# A nanobody against a DUF2493 protein from a Nitrospiraceae bacterium

A phenylalanine lies on a β-strand of our target, offering its ring to an approaching binder, with a helix to one side and more strands to the other. The target is a DUF2493 domain-containing protein from a Nitrospiraceae bacterium, possibly just one domain of it, and the binder is a nanobody of 119 residues. Every structure and outcome here comes from computation, and none from an assay.

Target sequence: MMWYLVSGSRDFPDESLVRETIRRVVQSTDTLLHGGARGVDTWCAEEAKQCGATVLHRPARWETYGRSAGMQRNTDMLKEVVEQADPYHVFLFWDGQSRGTAHMLLMVRKRKLPHTLILPE

Starting nanobody: EVQLQESGGGLVQAGGSLRLSCAASGRTSRIFTVGWFRQAPGKEREFVAEILLFVGSTYYADSVKGRFTISRDNAKNTVYLQMNSLKPEDTAVYYCAAKLFRSISKLYWGQGTQVTVSS

Structure prediction before any mutation:
Amino acid sequence: MMWYLVSGSRDFPDESLVRETIRRVVQSTDTLLHGGARGVDTWCAEEAKQCGATVLHRPARWETYGRSAGMQRNTDMLKEVVEQADPYHVFLFWDGQSRGTAHMLLMVRKRKLPHTLILPE
Amino acid sequence: EVQLQESGGGLVQAGGSLRLSCAASGRTSRIFTVGWFRQAPGKEREFVAEILLFVGSTYYADSVKGRFTISRDNAKNTVYLQMNSLKPEDTAVYYCAAKLFRSISKLYWGQGTQVTVSS
Repeated sequence: MMWYLVSGSRDFPDESLVRETIRRVVQSTDTLLHGGARGVDTWCAEEAKQCGATVLHRPARWETYGRSAGMQRNTDMLKEVVEQADPYHVFLFWDGQSRGTAHMLLMVRKRKLPHTLILPE
Repeated sequence: EVQLQESGGGLVQAGGSLRLSCAASGRTSRIFTVGWFRQAPGKEREFVAEILLFVGSTYYADSVKGRFTISRDNAKNTVYLQMNSLKPEDTAVYYCAAKLFRSISKLYWGQGTQVTVSS
């Protein structure tokens, strides 16, 4: 039904905010796509699973892309939801510092994709 | 459904302040976020600020950080945009928009309120 792409800071400080957001939004007929990082990605995946939603994991290919693997994964995930999902939404849980989440934010804003940015407190 | 009604727009001199209100009615318990957007003549509508109603988390466009404050009064189902240190570049029609739980990809828009900042 709905696809959610989640991205967030590994050290995002408010786990309960992330989990409650996903619990309130995600339904069992939905799909959640994440990069498998610790923190936000893991919390979102766990909550989506408990909602009964389909959870898809897209890990970075560090052996292939090295230092740019995180950026390549983000680009690939955006391409996947844009091409395969209707409708979709991007959640960004950002501590204001992490570069990976900032990169995703720049890409979604440049393409004017549907998204919600969530900062801690 | 959810309905949004903006108020508080008007004419103000540069350096001045103005407070916009966005009153929500209808099924307001379904509101996930309320945001403010603005559109100057001949330009695309741009994001200004957003608040998550259930926790109070906020974020702002870089162009308004430190000058604008978004806040909520859940008892009145109203979201405010306090605009300080206004500049002529802030002149635009300001719109509030809501995202609802379970329908998050659709925005519910108000009618807009004109803000004009004279030099």

Residues are numbered sequentially along each chain, with no antibody numbering scheme. That phenylalanine is the target's Phe91. The nanobody meets it with Phe32 from CDR1 and Ile104 from CDR3, two of its three binding loops. The remaining loop, CDR2, spans the target's helix around Thr21 and the stretch from Leu117 to Leu119.

Each candidate carries one or two swaps in the nanobody and is compared with the parent sequence, meaning the best design up to that point.

## CDR2, from the helix to the strand

Does Phe54Tyr leave predicted binding intact?

Prediction: No, it impairs binding. In the parent sequence, this CDR2 ring lies against the target's helix, touching Leu17, Glu20, Thr21 and Arg24. Tyrosine adds only a hydroxyl, yet the candidate cannot be placed reliably on the target. Perhaps the hydroxyl finds too little room or no partner. We keep phenylalanine.

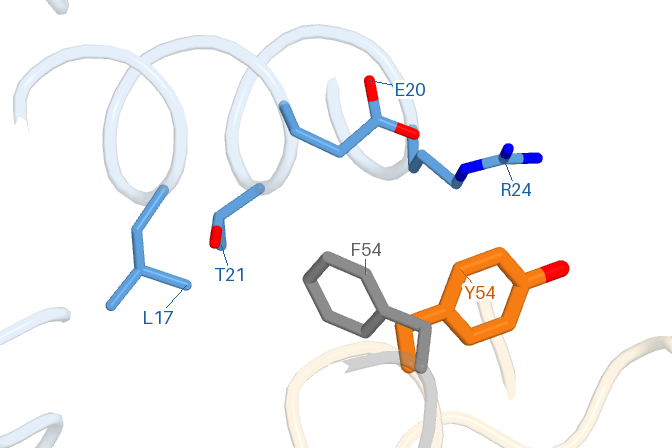
Phe54Tyr beside the target's Leu17, Glu20, Thr21 and Arg24, with the old side chain in gray, the new one in orange and target residues in blue. Each close-up shows one of several predicted models, with close polar atoms joined by dashes; the text follows the consensus of the predictions, so the two can differ.

How does predicted affinity change with Phe54Leu?

Prediction: It falls. Leucine is still hydrophobic, but it lacks the broad, flat face that phenylalanine presents to the same helix, and the modelled pose is again uncertain. Hydrophobicity alone appears insufficient here, and the parent sequence stands.

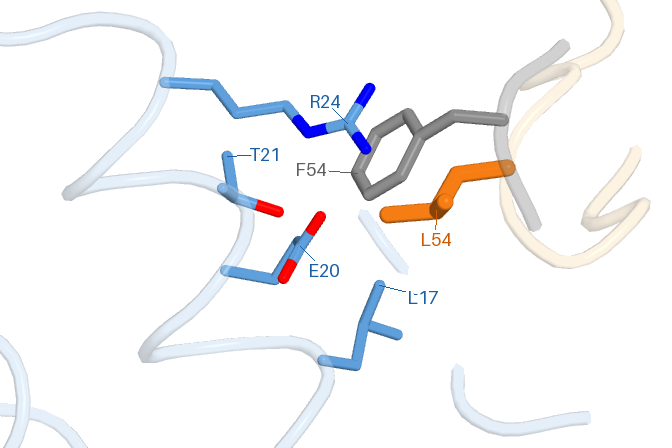
Phe54Leu beside the target's Leu17, Glu20, Thr21 and Arg24.

Where does Tyr59Asn belong: stronger binder, weaker binder, or no change?

Prediction: A much stronger binder. Tyr59 in CDR2 simply rests against the target's Leu117. Asparagine keeps that contact, adds one with Leu119, and forms a hydrogen bond to the backbone of Leu117. A short amide is well suited to pairing with exposed backbone, which probably explains the gain. This candidate becomes the parent sequence.

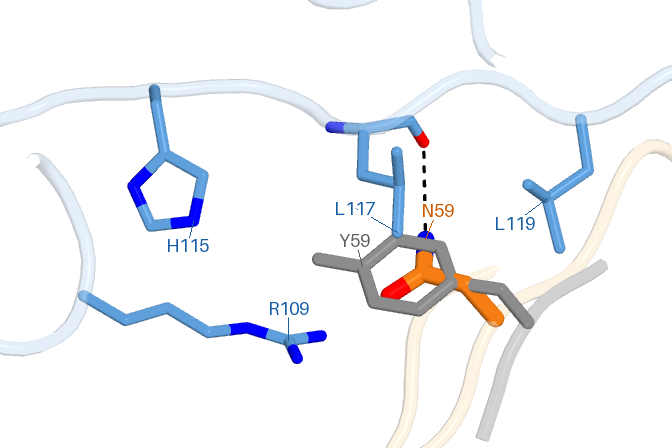
Tyr59Asn with the target's Arg109, His115, Leu117 and Leu119.

## The surface between the helix and Phe91

Does predicted binding survive Phe32Val together with Phe54Tyr?

Prediction: No, it is severely impaired. The nanobody's Phe32 normally bridges the target's Thr21 and Phe91, a gap that valine may be too short to span. No dependable pose emerges. Since Phe54Tyr is already unfavorable alone, we cannot say how much of the loss belongs to position 32. Neither swap is kept.

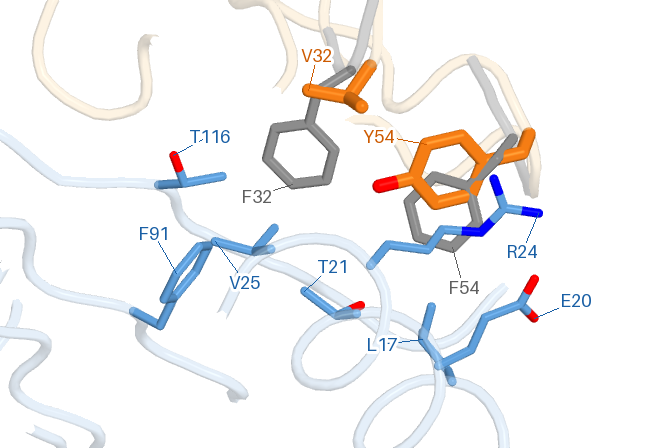
Phe32Val and Phe54Tyr, laid onto the parent's pose, near the target's Leu17, Thr21, Arg24 and Phe91.

What happens to predicted affinity with Ile104Lys?

Prediction: It falls steeply. The CDR3 isoleucine nestles among the target's Tyr4, Val25, His89 and Phe91, a largely nonpolar group. With lysine, the model finds no convincing arrangement. Burying a charge means stripping away its water, and these neighbors likely offer little in return. Isoleucine stays.

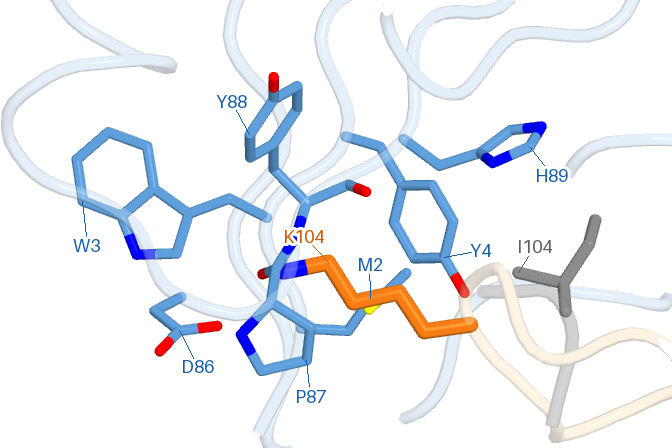
Ile104Lys, laid onto the parent's pose, near the target's Met2, Tyr4, Tyr88 and His89.

Does Phe54Leu combined with Phe101Val make a stronger binder, a weaker one, or neither?

Prediction: A much weaker binder. Of the helix residues that Phe54 covers, leucine retains only the target's Glu20. In CDR3, Phe101 presses against the target's Arg24 and Val25, whereas valine merely grazes them and Tyr4. The nanobody's Ile104 also loses touch with Val25 and Phe91. Shrinking both side chains seems to loosen the wider interface, though their shares cannot be separated. The pair is dropped.

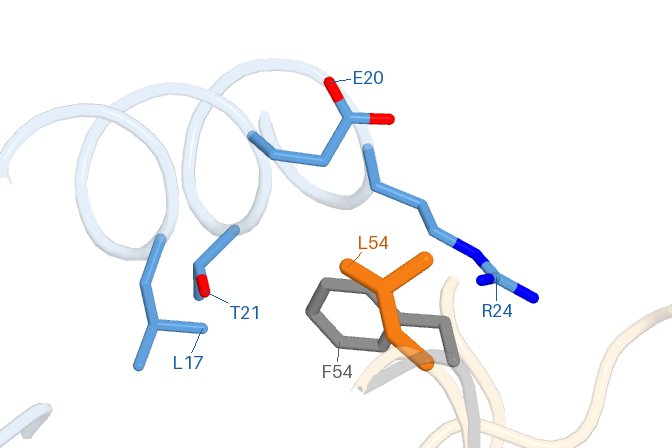
The Phe54Leu swap of this pair, with the target's Leu17, Glu20, Thr21 and Arg24.

Is predicted binding preserved by Ile104Leu?

Prediction: Yes, and it improves. Leucine has the same atoms as isoleucine but branches one carbon farther out. It gives up the target's Tyr4 while holding Val25, His89 and Phe91, and its own backbone now hydrogen-bonds to His89. Nearby, the nanobody's Arg102 gains a hydrogen bond to the target's Gln27. The loop may be seated a little more comfortably, and Leu104 joins the parent sequence.

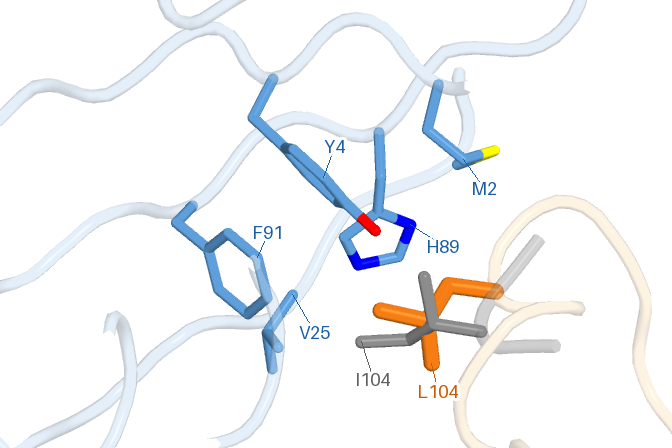
Ile104Leu among the target's Met2, Tyr4, Val25, His89 and Phe91.

## The target's backbone at Leu117

Which way does Asn59Lys move predicted affinity?

Prediction: Sharply down. The nanobody's Asn59 bonds to the backbone of the target's Leu117 and touches both Leu117 and Leu119. The lysine candidate has no well-defined placement. Lysine can donate hydrogen bonds too, but its charged tip probably overshoots that backbone and sits poorly beside the leucines. We retain asparagine.

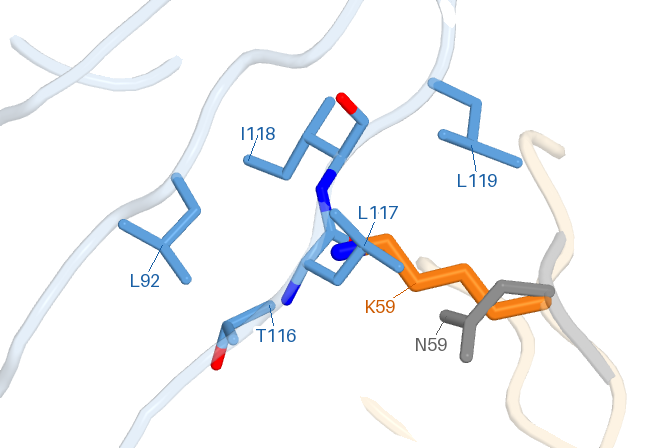
Asn59Lys, laid onto the parent's pose, beside the target's Thr116, Leu117, Ile118 and Leu119.

## CDR3 around Val25 and His89

How would you sort Leu104Val: stronger, weaker, or unchanged?

Prediction: Essentially unchanged. Valine keeps the target's Val25 and His89 and picks up Tyr4, but loses Phe91 and the backbone hydrogen bond to His89. Elsewhere in CDR3, Lys99 slips off His89, while Arg102 trades its bond to the target's Gln27 for one to the backbone of Arg24. The bonds that arrive with leucine thus seem replaceable, and the contacts do not fully explain its edge over isoleucine. With no clear gain, leucine remains.

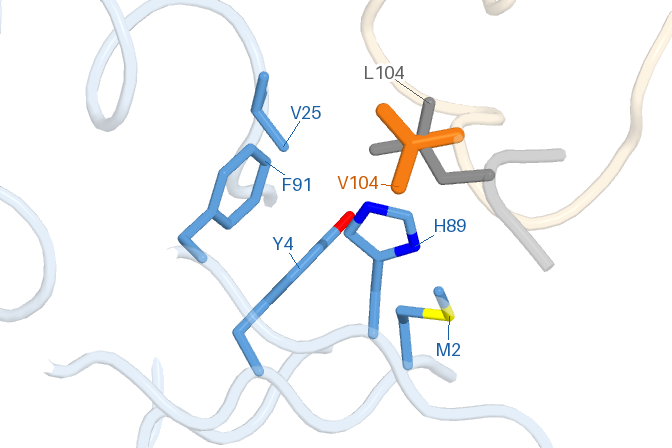
Leu104Val among the target's Met2, Tyr4, Val25, His89 and Phe91.

Does Leu104Gln leave predicted binding intact?

Prediction: No, it badly impairs binding. Glutamine is roughly leucine's size and uncharged, but it brings a polar amide to where leucine meets the target's Val25, His89 and Phe91. The modelled complex becomes unreliable. Taken with lysine, this suggests that the pocket disfavors polarity as well as charge. The swap is discarded.

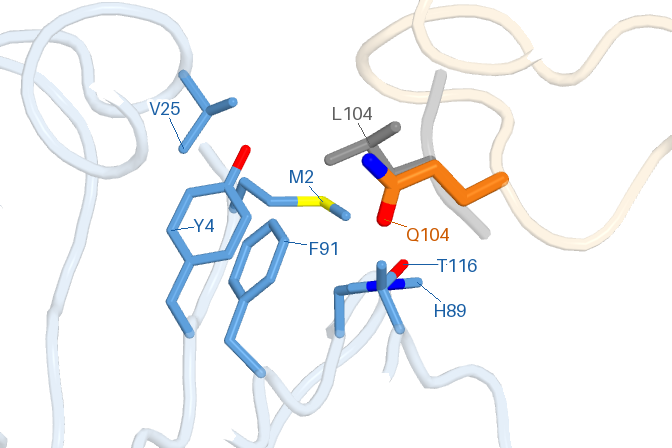
Leu104Gln with the target's Tyr4, Val25, His89, Phe91 and Thr116.

What change in predicted affinity follows from Arg102Thr?

Prediction: A large fall. In the parent's model, this CDR3 arginine hydrogen-bonds to the target's Gln27 and to the backbone of Val25, and makes a salt bridge with Asp30. Threonine has neither the reach nor the charge to do likewise, and its candidate yields no trustworthy pose. Arginine's exact partners vary between models, so its value may lie in reaching several. It stays.

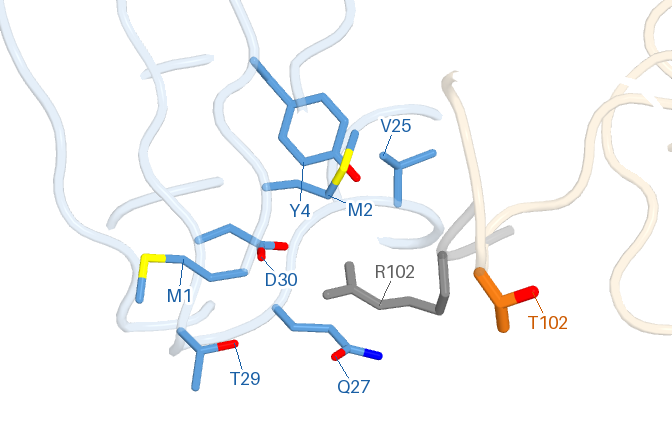
Arg102Thr, laid onto the parent's pose, near the target's Val25, Gln27, Thr29 and Asp30.

## The helix face and the neighboring strand

Now that the parent sequence has Asn59 and Leu104, is Phe54Leu stronger, weaker, or no different?

Prediction: A much weaker binder. Phenylalanine here covers the target's Glu20, Thr21 and Arg24, while leucine reaches only Glu20. The disturbance spreads: the nanobody's Phe32 leaves the target's Val25, Leu104 loses its backbone bond to His89, and Arg102 shifts from Gln27 toward Arg24 and Val25. The ring may help position the whole nanobody, and we keep it.

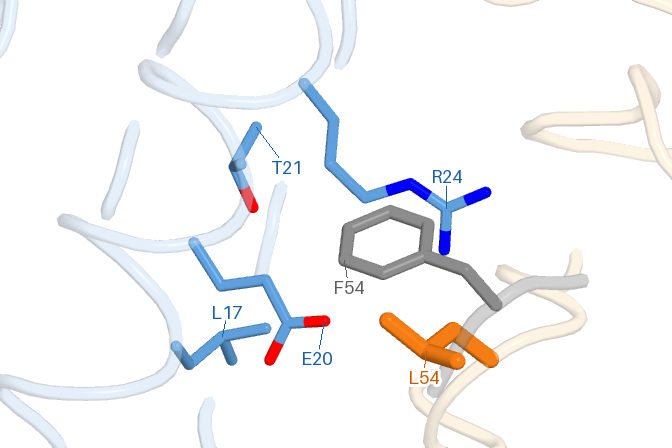
Phe54Leu in the updated parent sequence, with the target's Leu17, Glu20, Thr21 and Arg24.

Does predicted binding hold up under Ser57Thr plus Lys99Ser?

Prediction: No, it suffers greatly. Ser57 in CDR2 hydrogen-bonds to the backbone of the target's Leu119. Lys99 in CDR3 lies against the target's His89 and bonds to Thr116 and the backbone of His115. With both swapped, the pose is unresolved. Threonine's extra methyl could crowd the first site, and serine is probably too short for the second. Either or both may be responsible, and neither is adopted.

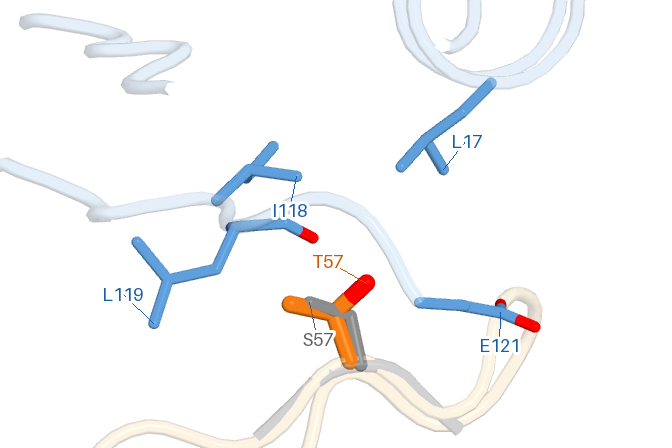
The Ser57Thr swap of this pair, laid onto the parent's pose, near the target's Leu17, Ile118, Leu119 and Glu121.

## The nonpolar patch around Phe91 and Ile118

How does predicted affinity respond to Leu104Gly?

Prediction: It falls a long way. Glycine removes the side chain that sits against the target's Val25, His89 and Phe91, and the model cannot settle on a complex. An empty pocket and a floppier CDR3 are both plausible causes. Avoiding polar atoms is apparently not enough, so leucine keeps its place.

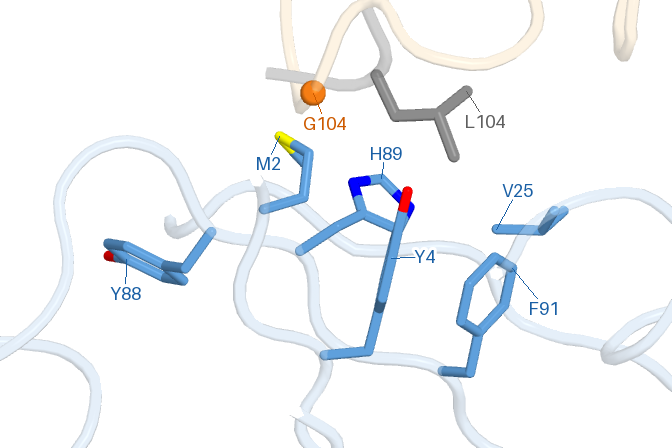
Leu104Gly, laid onto the parent's pose, among the target's Tyr4, Val25, His89 and Phe91.

Which describes Phe32Tyr: stronger binder, weaker binder, or no change?

Prediction: A much weaker binder. The CDR1 ring now touches the target's Thr21, Val25 and Phe91, and adding a hydroxyl leaves the nanobody's placement in doubt. In such close, mostly nonpolar surroundings, the hydroxyl may cause crowding or go without a hydrogen bond. The parent sequence is unchanged.

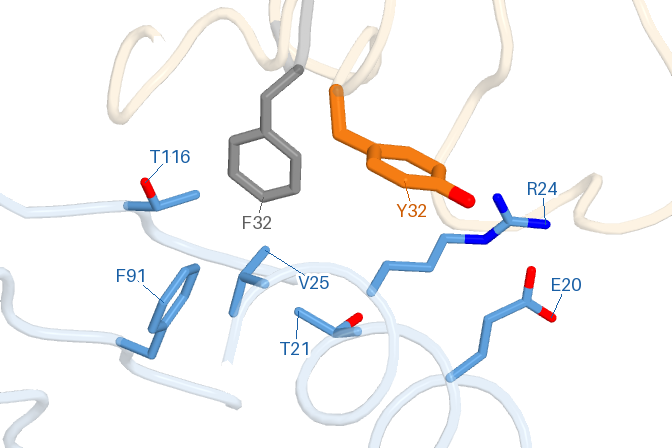
Phe32Tyr near the target's Thr21, Arg24, Val25, Phe91 and Thr116.

Do Leu52Asn and Phe101Trp together leave predicted binding intact?

Prediction: No, they impair it heavily. Leu52 in CDR2 makes a hydrophobic contact with the target's Ile118, which asparagine would likely serve poorly. Tryptophan asks for more room than the nanobody's Phe101 occupies against the target's Arg24 and Val25. There is no credible pose to tell these explanations apart, and both swaps are set aside.

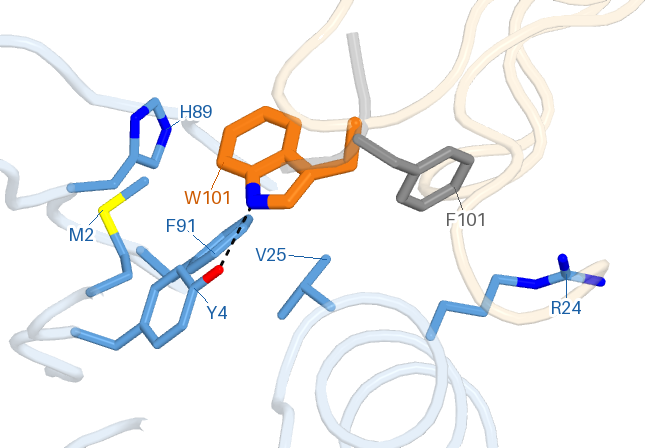
The Phe101Trp swap of this pair, with the target's Tyr4, Arg24, Val25, His89 and Phe91.

## The rims at Leu17 and Pro87

What does Val55Arg do to predicted affinity?

Prediction: It lowers it greatly. Val55 in CDR2 makes a small hydrophobic contact with the target's Leu17. The target's Asp14, Glu20 and Glu121 are nearby and might seem to invite a positive charge, yet the arginine candidate finds no secure position. Its bulk or charge may be hard to accommodate beside Leu17. Valine is retained.

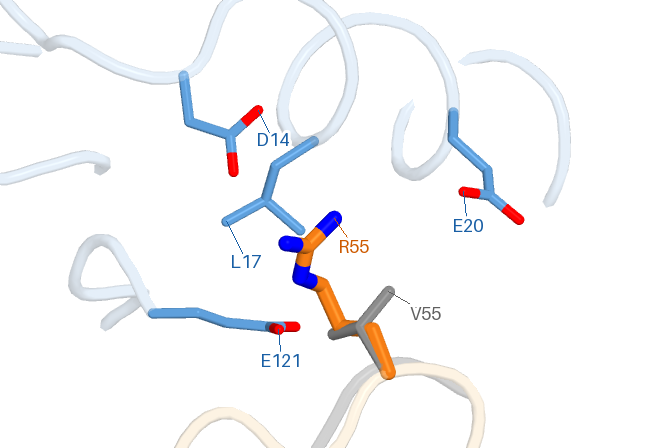
Val55Arg, laid onto the parent's pose, near the target's Asp14, Leu17, Glu20 and Glu121.

Where does Val55Ala with Ser105Asn fall: stronger, weaker, or unchanged?

Prediction: A stronger binder. Alanine only brushes the target's Leu17, so valine's fuller contact appears dispensable in this pair. In CDR3, Ser105 just skims the target's Pro87, Tyr88 and Pro114, whereas the longer asparagine settles against Pro87. That contact could help, as could less bulk at position 55, but neither swap is tested alone. Both enter the parent sequence.

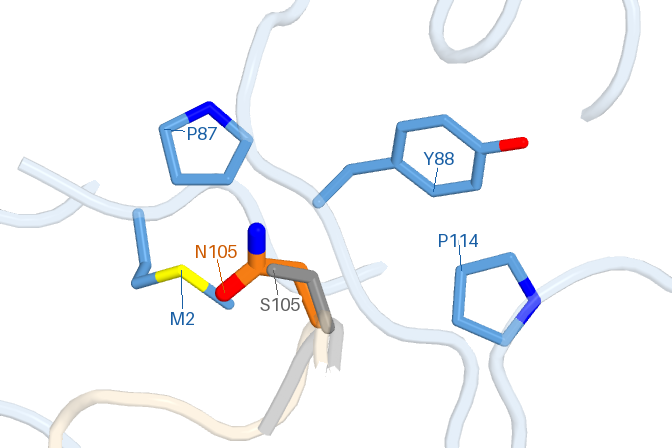
The Ser105Asn swap of this pair, with the target's Met2, Pro87, Tyr88 and Pro114.

## CDR1 between Thr21 and Phe91

With Ala55 and Asn105 in place, does Phe32Tyr preserve predicted binding?

Prediction: No, it strongly impairs binding. Tyrosine keeps the target's Val25 and Phe91 but loses Thr21. In CDR3, Lys99 loses its contact with the target's His89, and Leu104 its backbone bond to that residue. The nanobody's Asn105 moves from Pro87 to Pro114 and gains hydrogen bonds to His89 and the backbone of Tyr88. Those new bonds apparently do not make up for the disturbed fit, and phenylalanine stays.

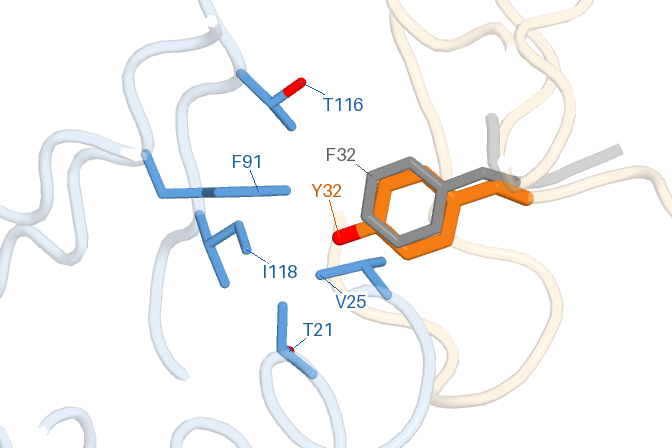
Phe32Tyr among the target's Thr21, Val25, Phe91, Thr116 and Ile118.

## What this target asks of a binder

The best design carries Val55Ala, Tyr59Asn, Ile104Leu and Ser105Asn. It is predicted to bind far better than the starting nanobody, and its interface is modelled with confidence.

Final nanobody: EVQLQESGGGLVQAGGSLRLSCAASGRTSRIFTVGWFRQAPGKEREFVAEILLFAGSTNYADSVKGRFTISRDNAKNTVYLQMNSLKPEDTAVYYCAAKLFRSLNKLYWGQGTQVTVSS

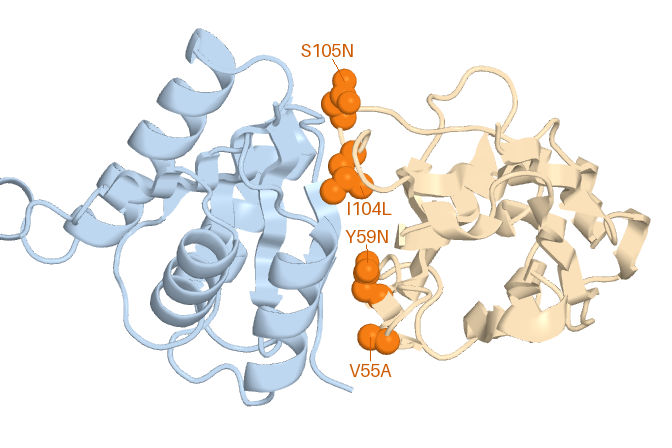
The whole final complex, with the target in pale blue, the nanobody in pale orange and the side chains that differ from the start as orange spheres.

The predictions favor a closely fitted hydrophobic center. The nanobody's position 32 prefers phenylalanine against the target's Thr21, Val25 and Phe91, and position 54 prefers it along the helix. Position 104 needs a branched aliphatic side chain by Val25 and His89, with leucine and valine doing about equally well.

Around that center, they favor polar groups of the right length. Asparagine at 59, reaching the target's Leu117 backbone, gives the largest predicted gain from a single swap. Arginine at 102 supplies the long reach toward Gln27.

Other preferences are less certain. The nanobody's Leu52, Ser57, Lys99 and Phe101 are worth keeping, though they are changed only in pairs, and Ala55 and Asn105 are supported only together. The salt bridge from its framework Glu44 to the target's Lys112 persists but is never tested.

The predictions argue against tyrosine at 32 or 54, leucine at 54, a polar side chain or glycine at 104, threonine at 102, and a long, positively charged side chain at 55 or 59.